Engineer: A lone cysteine lies among the helices and hydrophobic side chains of this site on an Apea-like HEPN domain-containing protein from Alphaproteobacteria.

The target is: MLFEINAVSPRNFSTRKQWLQNVLDEAVDKENSTLSDMNLNSRAAALMLEAMRVFCVGNWISTLIVSQATIDAALWGEDELHGINTNKLRTDADYVWLRNRRNTILHSVPEVTPITLHDFNLENESLEKDAKRALLLTIRGLTSFLY

The starting nanobody, numbered sequentially along its chain, is: QVQLVESGGGLVQAGGSLRLSCAASGRTLSTYVVGWFRQAPGKEREIVGAISASGRYTYYADSVRGRVTISRDYAQNTVYLQMNSLKPEDTAVYYCAAAEFWFPLLLLLEAAYDYWGQGTQVTVSS

Predicted complex (target, then binder):
């Protein structure tokens, strides 16, 4: 029944959680980051948590949208402290891609939407790849941004 | 569904030690980050420390650094908070909580913790 919302399978959740935790661990280990060295404003932290949660339940479109929102929130709070890193987040081709991908979702031409009930019933491989890329870019950008 | 229960609280003299336990039922804690929080009367709840699911990473708040240790016993499905050199300012209700992810600053965010215990009172007399 297309009108029923089913819980995500525990296996899918666990697989996505493990992939995501490996990305987080690599970012922490590679950057020699500690909790005391991280200075992410509370809004960006809350949006990051939201993006990670929606990814684990398989909401790829929400992951893309909230990932870009996380970057925007981090840029808002950083102006005084990290000017050089903020220019990379605004202009680097990967972050331009993320912004454009999010905008394409929000500003689609009206006759045929890019989001259908079909997309909610399947883990679309292309959307999943984009969601993974969005999270990876967000984690890397925030980790580099905070140095 | 995970249920968390703290134990080991009580009255202790300043300079003394206590070990608090966080046990889970229903599910294993082995895949969760476990954080310890405390709330003194009239104050906001604050983090004491946290341990990652694997035990590879720990965090301790500055107010308790050097005096507390968090450890896990996977066979007993239990996380411990060992507190030494206790001070009257350590008097609070202590809570354990479980979260999905280890990432800096998410550990401080109470919203990241999906499961909370009922709390156990620690009172440090001078």
């Amino acid at each position: 029944m297309l009108f029923e919302i089913n819980a995500v399978s525990p296996r899918n959740f666990s697989t996505r959680k493990q992939w995501l935790q490996n990305v987080l661990d690599e970012a922490v280990d590679k950057e020699n980051s500690t909790l005391s060295d991280m200075n992410l404003n509370s809004r960006a932290a809350a949006l990051m948590l939201e993006a990670m949660r929606v990814f684990c339940v398989g909401n790829w479109i929400s992951t893309l949208i909230v990932s870009q929102a996380t970057i925007d929130a981090a840029l808002w709070g950083e102006d005084e402290l990290h000017g050089i890193n903020t220019n990379k987040l605004r202009t680097d081709a990967d972050y331009v891609w993320l912004r454009n991908r999010r905008n394409t979702i929000l500003h689609s031409v009206p006759e045929v939407t890019p989001i259908t009930l079909h997309d909610f019933n399947l883990e679309n491989e292309s959307l999943e790849k984009d969601a993974k890329r969005a999270l990876l870019l967000t984690i890397r950008g925030l980790t580099s941004f905070l140095y | 569904q995970v249920q968390l229960v703290e134990s080991g609280g009580g009255l202790v003299q300043a300079g003394g030690s206590l070990r608090l336990s966080c046990a889970a039922s229903g599910r294993t804690l082995s895949t969760y980050v476990v954080g310890w929080f405390r709330q003194a009367p009239g104050k906001e709840r604050e983090i004491v420390g946290a341990i990652s699911a694997s035990g590879r990473y720990t965090y301790y708040a500055d107010s308790v650094r050097g005096r507390v240790t968090i450890s896990r016993d996977y066979a007993q499905n239990t996380v411990y908070l060992q507190m030494n050199s206790l001070k009257p300012e350590d008097t609070a209700v202590y809570y354990c909580a479980a979260a999905e992810f280890w990432f800096p600053l998410l550990l401080l965010l109470e919203a990241a913790y999906d499961y909370w215990g009922q709390g156990t009172q620690v009172t440090v007399s001078s």

Analyst: All structures and binding changes here are computed, not measured.

Engineer: What do Tyr59→Gly in the binder's CDR2 and Ala111→Leu in its CDR3 do?

Analyst: They are predicted to improve binding, so this candidate becomes the reference, the design that further swaps build on. Leu111 keeps a backbone hydrogen bond to target Arg53, and its longer side chain reaches target Ala46. Gly59 largely releases target Leu35, which binder Ile47 picks up as the pose shifts. Neither swap can be credited alone.

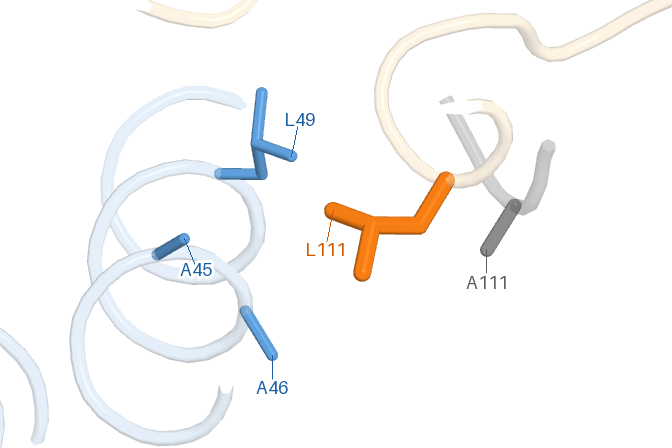
Ala111→Leu near target Ala45, Ala46 and Leu49, with the old side chain gray, the new orange and the target blue. Each close-up shows one of several predicted models, with close polar atoms joined by dashes; some don't hold up in repeat predictions, and the text doesn't count them.

Engineer: And Leu108→Val with Asp114→Lys, both in CDR3?

Analyst: The predicted effect is strongly negative. Position 108 moves from target Ser36 and Asp37 to Leu35 in a shifted pose. Position 114 loses its salt bridge to target Arg53, which may repel lysine.

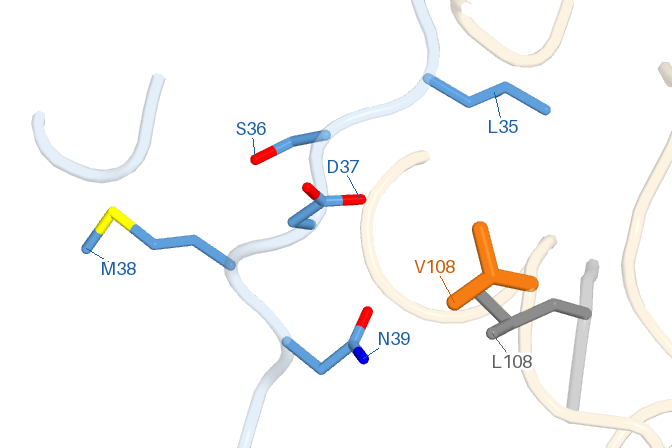
Leu108→Val beside target Leu35, Ser36 and Asp37.

Engineer: How about Glu100→Ala and Phe103→Ile in CDR3?

Analyst: That candidate comes out far behind in the prediction, with no reliable placement. In the reference, Glu100 pairs with target Lys17, while Phe103 lies against target Leu24, Val28, Met52 and Thr143. Isoleucine may cover that mostly nonpolar patch poorly.

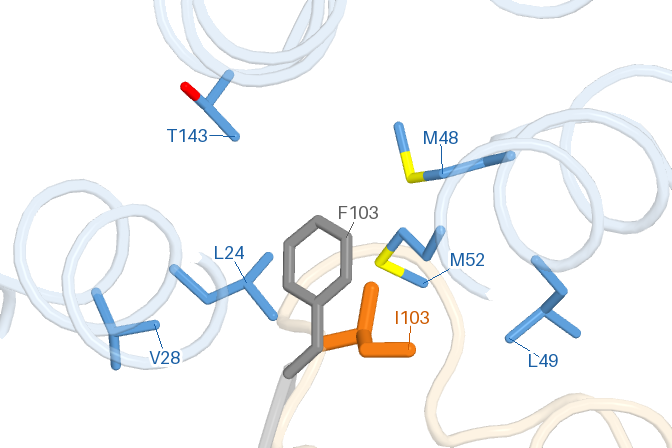
Phe103→Ile among target Leu24, Val28, Met52 and Thr143.

Engineer: What about Leu106→Gly and Leu111→Glu in the same loop?

Analyst: They are predicted to be highly deleterious, leaving the pose uncertain. Leu106 normally meets target Met38, Ala45, Met48 and Leu49. Glycine presumably leaves a gap there, while glutamate would bring charge near the target's nonpolar Ala46.

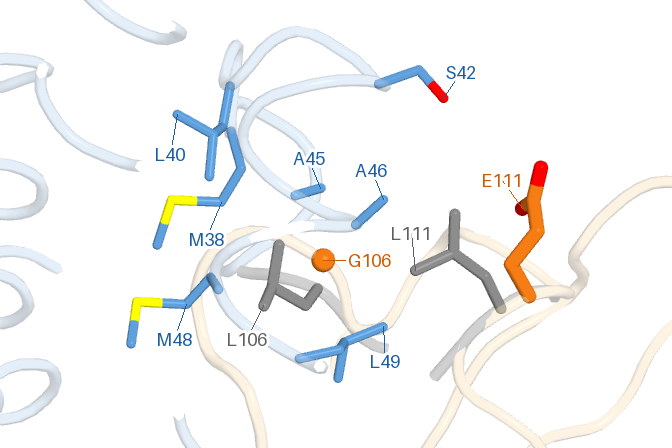
Leu106→Gly and Leu111→Glu near target Ala45, Ala46, Met48 and Leu49.

Engineer: And CDR3's Phe101→Arg with Leu108→Ile?

Analyst: Predicted binding is badly impaired, and no dependable pose emerges. Phe101 nestles among target Lys17, Leu20, Leu24, Met52 and Cys56, a greasy setting where burying arginine is probably costly. Isoleucine's branching near target Ser36 and Asp37 could also contribute.

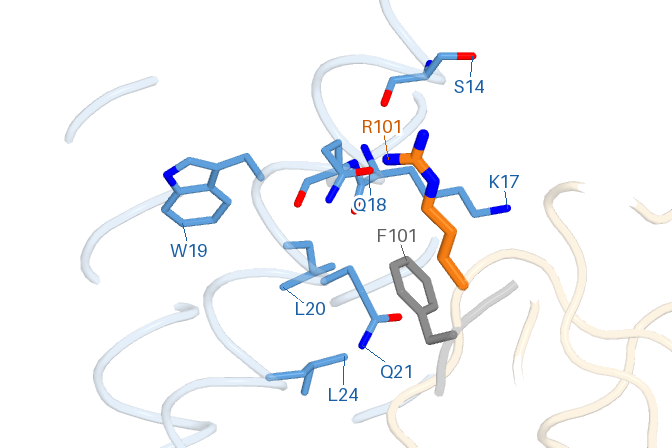
Phe101→Arg, laid onto the reference pose, near target Lys17, Leu20 and Leu24.

Engineer: How do Leu105→Met and Leu111→Phe fare in CDR3?

Analyst: They come out behind in the prediction. Met105 gives up target Val28 and Thr143 for Leu40, while Phe111 adds target Ala45 and Leu49. These mixed contact changes don't clearly explain the decline.

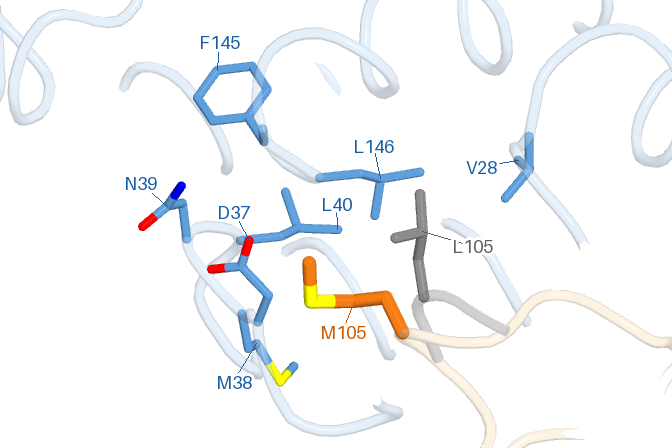
Leu105→Met near target Val28, Met38, Leu40 and Leu146.

Engineer: What of Phe101→Val with nearby Pro104→Gly?

Analyst: The predicted effect is large and negative, with the pose unresolved. Valine probably underfills the ring's space between target Leu20 and Met52. Pro104 only grazes the target, but glycine there may loosen the loop.

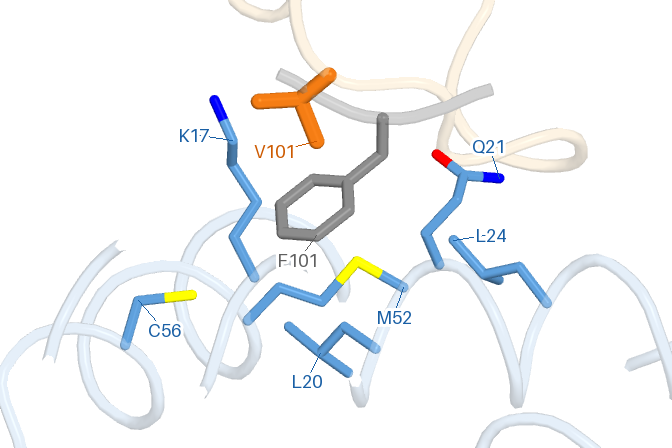
Phe101→Val among target Leu20, Leu24, Met52 and Cys56.

Engineer: And Ala50→Gly in CDR2 with Leu106→Ser?

Analyst: They are predicted to impair binding severely, and the binder cannot be placed with confidence. Binder Ala50 only brushes target Leu35, so I suspect the small, polar serine facing target Met48 and Leu49, though the pairing leaves that open.

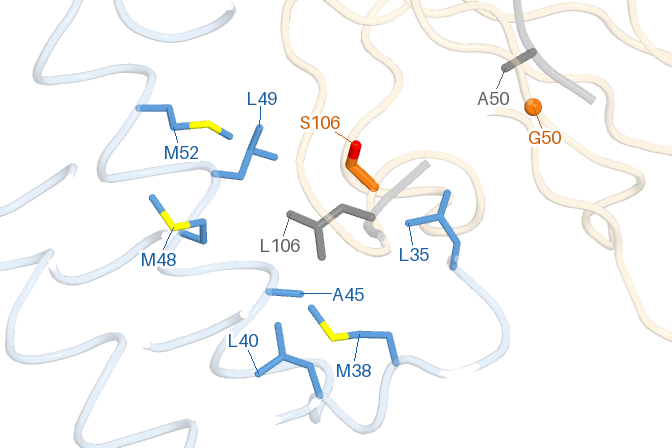
Leu106→Ser and Ala50→Gly with target Leu35, Met48 and Leu49.

Engineer: What happens with Leu111→Gly and Tyr113→Trp in CDR3?

Analyst: The pair is predicted to be deleterious. Gly111 retains the backbone bond to target Arg53 but has no side chain for target Ala46. Trp113, like the tyrosine, hardly reaches Arg53, so its bulk seems to offer little compensation.

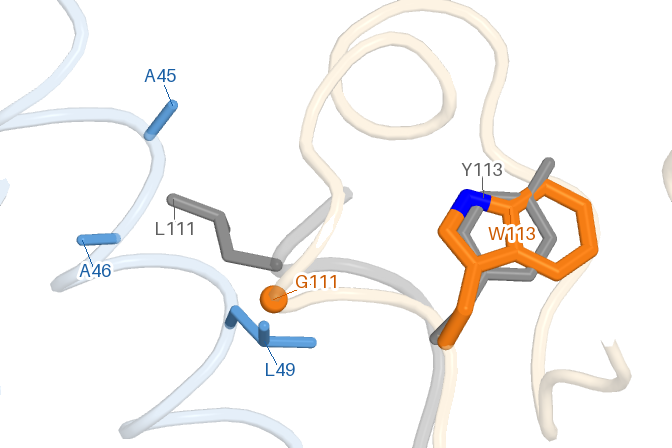
Leu111→Gly and Tyr113→Trp with target Ala45, Ala46 and Leu49.

Engineer: And Glu100→Leu with Leu109→His, also in CDR3?

Analyst: The predicted effect is positive, and this becomes the reference. Leu100 forfeits the salt bridge and backbone bond to target Lys17 but still rests against it and target Phe13, perhaps suiting lysine's hydrocarbon stem. His109 settles against target Ala45, which leucine only skims. Either swap could be responsible.

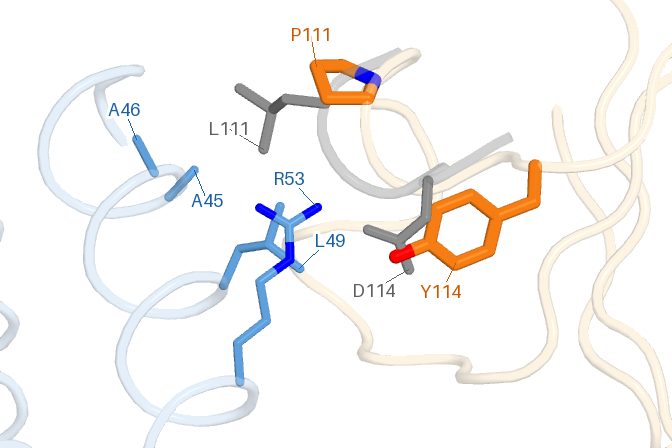
Engineer: And Glu100→Leu's effect on the rest of the interface?

Analyst: No other contact changes appear.

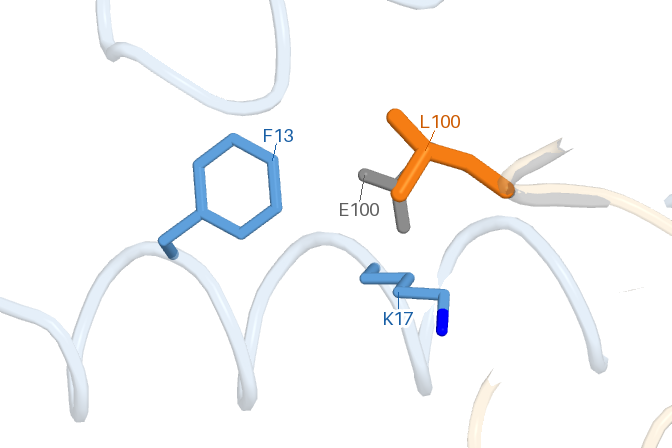
Glu100→Leu beside target Phe13 and Lys17.

Engineer: What do Tyr57→Arg in CDR2 and Leu108→Gly do?

Analyst: This candidate comes out ahead in the prediction and takes over as the reference. Where Tyr57 leans on target Lys30, Arg57 forms salt bridges with target Asp25 and Asp29, touches target Glu31 and hydrogen-bonds to the target's Val28 backbone. Binder Thr58 also gains a backbone bond to Glu31. Matching this acidic patch plausibly helps, although glycine, as marginal a contact as the leucine it replaces, may alter the loop.

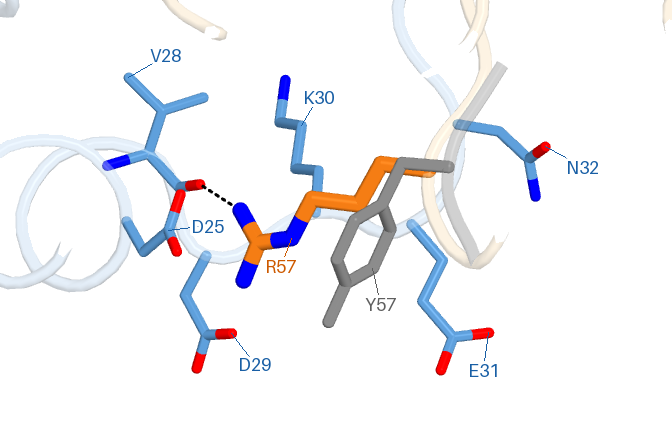
Tyr57→Arg near target Asp25, Val28, Asp29 and Glu31.

Engineer: How about Leu100→Thr and Asp114→Thr?

Analyst: They are predicted to be about neutral, so the reference stays. Thr100 still touches target Lys17, while Thr114 loses the salt bridge to target Arg53. That bridge therefore looks dispensable here, unless the swaps offset each other.

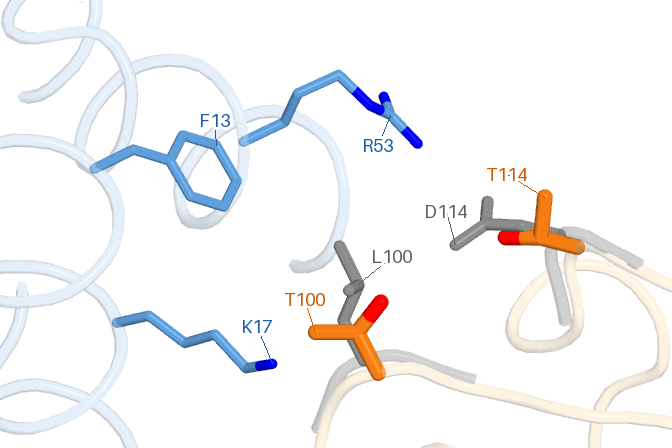
Leu100→Thr and Asp114→Thr with target Phe13, Lys17 and Arg53.

Engineer: And His109→Tyr with Leu111→Tyr?

Analyst: They come out roughly level in the prediction and aren't kept. Tyr109 adds contact with target Ser42 and a hydrogen bond to the target's Asp37 backbone. Tyr111 keeps target Ala46 and Leu49, loses Ala45 and makes a backbone bond to Arg53. The rings seem tolerated without net benefit.

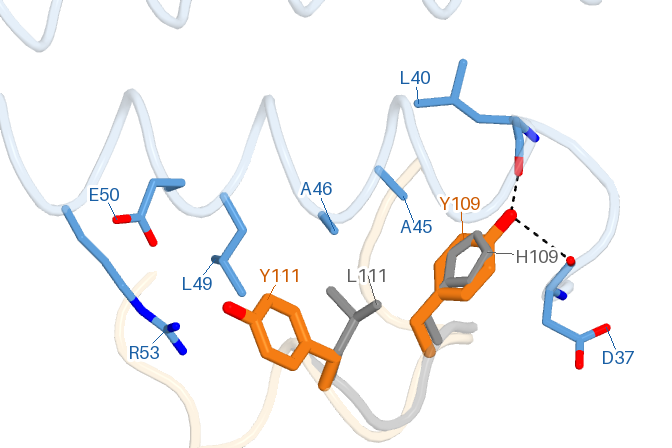
His109→Tyr and Leu111→Tyr near target Asp37, Ala45, Leu49 and Arg53.

Engineer: What about Phe101→Tyr with Leu106→Ala?

Analyst: They are predicted to impair binding. Tyr101 keeps phenylalanine's partners, whereas Ala106 loses target Met48 and Leu49 and scarcely reaches Ala45. Lost packing is a likely cause, though burying tyrosine's hydroxyl could also cost something.

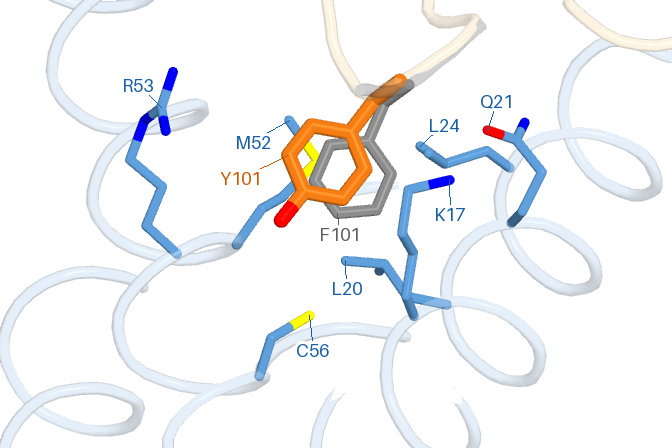
Phe101→Tyr among target Leu20, Leu24, Met52 and Cys56.

Engineer: Which design is best overall?

Analyst: The one carrying Tyr57→Arg, Tyr59→Gly, Glu100→Leu, Leu108→Gly, Leu109→His and Ala111→Leu. It comes out far ahead of the start in the prediction, with a confidently modelled interface. One candidate I passed over, built on the reference just before Glu100→Leu, pairs Leu111→Pro with Asp114→Tyr. Its predicted effect is strongly negative, with no reliable pose: proline may distort the backbone that bonds to target Arg53, and tyrosine cannot form aspartate's salt bridge there.

The best sequence is: QVQLVESGGGLVQAGGSLRLSCAASGRTLSTYVVGWFRQAPGKEREIVGAISASGRRTGYADSVRGRVTISRDYAQNTVYLQMNSLKPEDTAVYYCAAALFWFPLLLGHELAYDYWGQGTQVTVSS

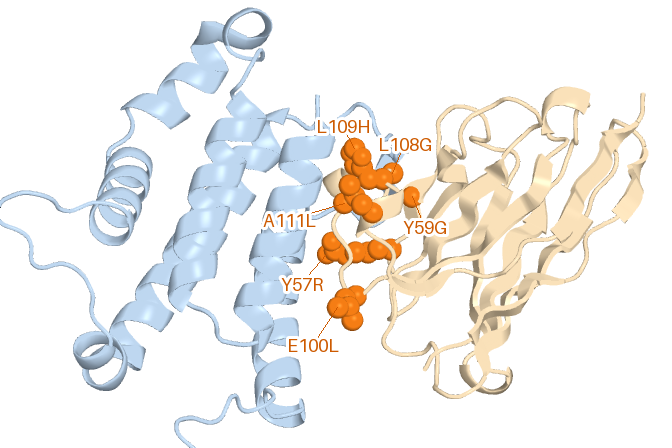
The final complex, target pale blue and binder pale orange, with side chains that differ from the start as orange spheres.

Engineer: So what does this target want from a binder?

Analyst: The predictions favor a hydrophobic CDR3 against the target's helices: phenylalanines at binder positions 101 and 103, and leucines at 105, 106 and 111. They also favor binder Arg57 facing the acidic patch, alongside backbone pairing of binder Thr58 and Tyr60 with the target's strand. Binder positions 100 and 109 appear more permissive. Candidates that shrink the hydrophobic anchors, put charge among them, or place proline at 111 or lysine at 114 all fall behind, though always with a second swap that may share the blame.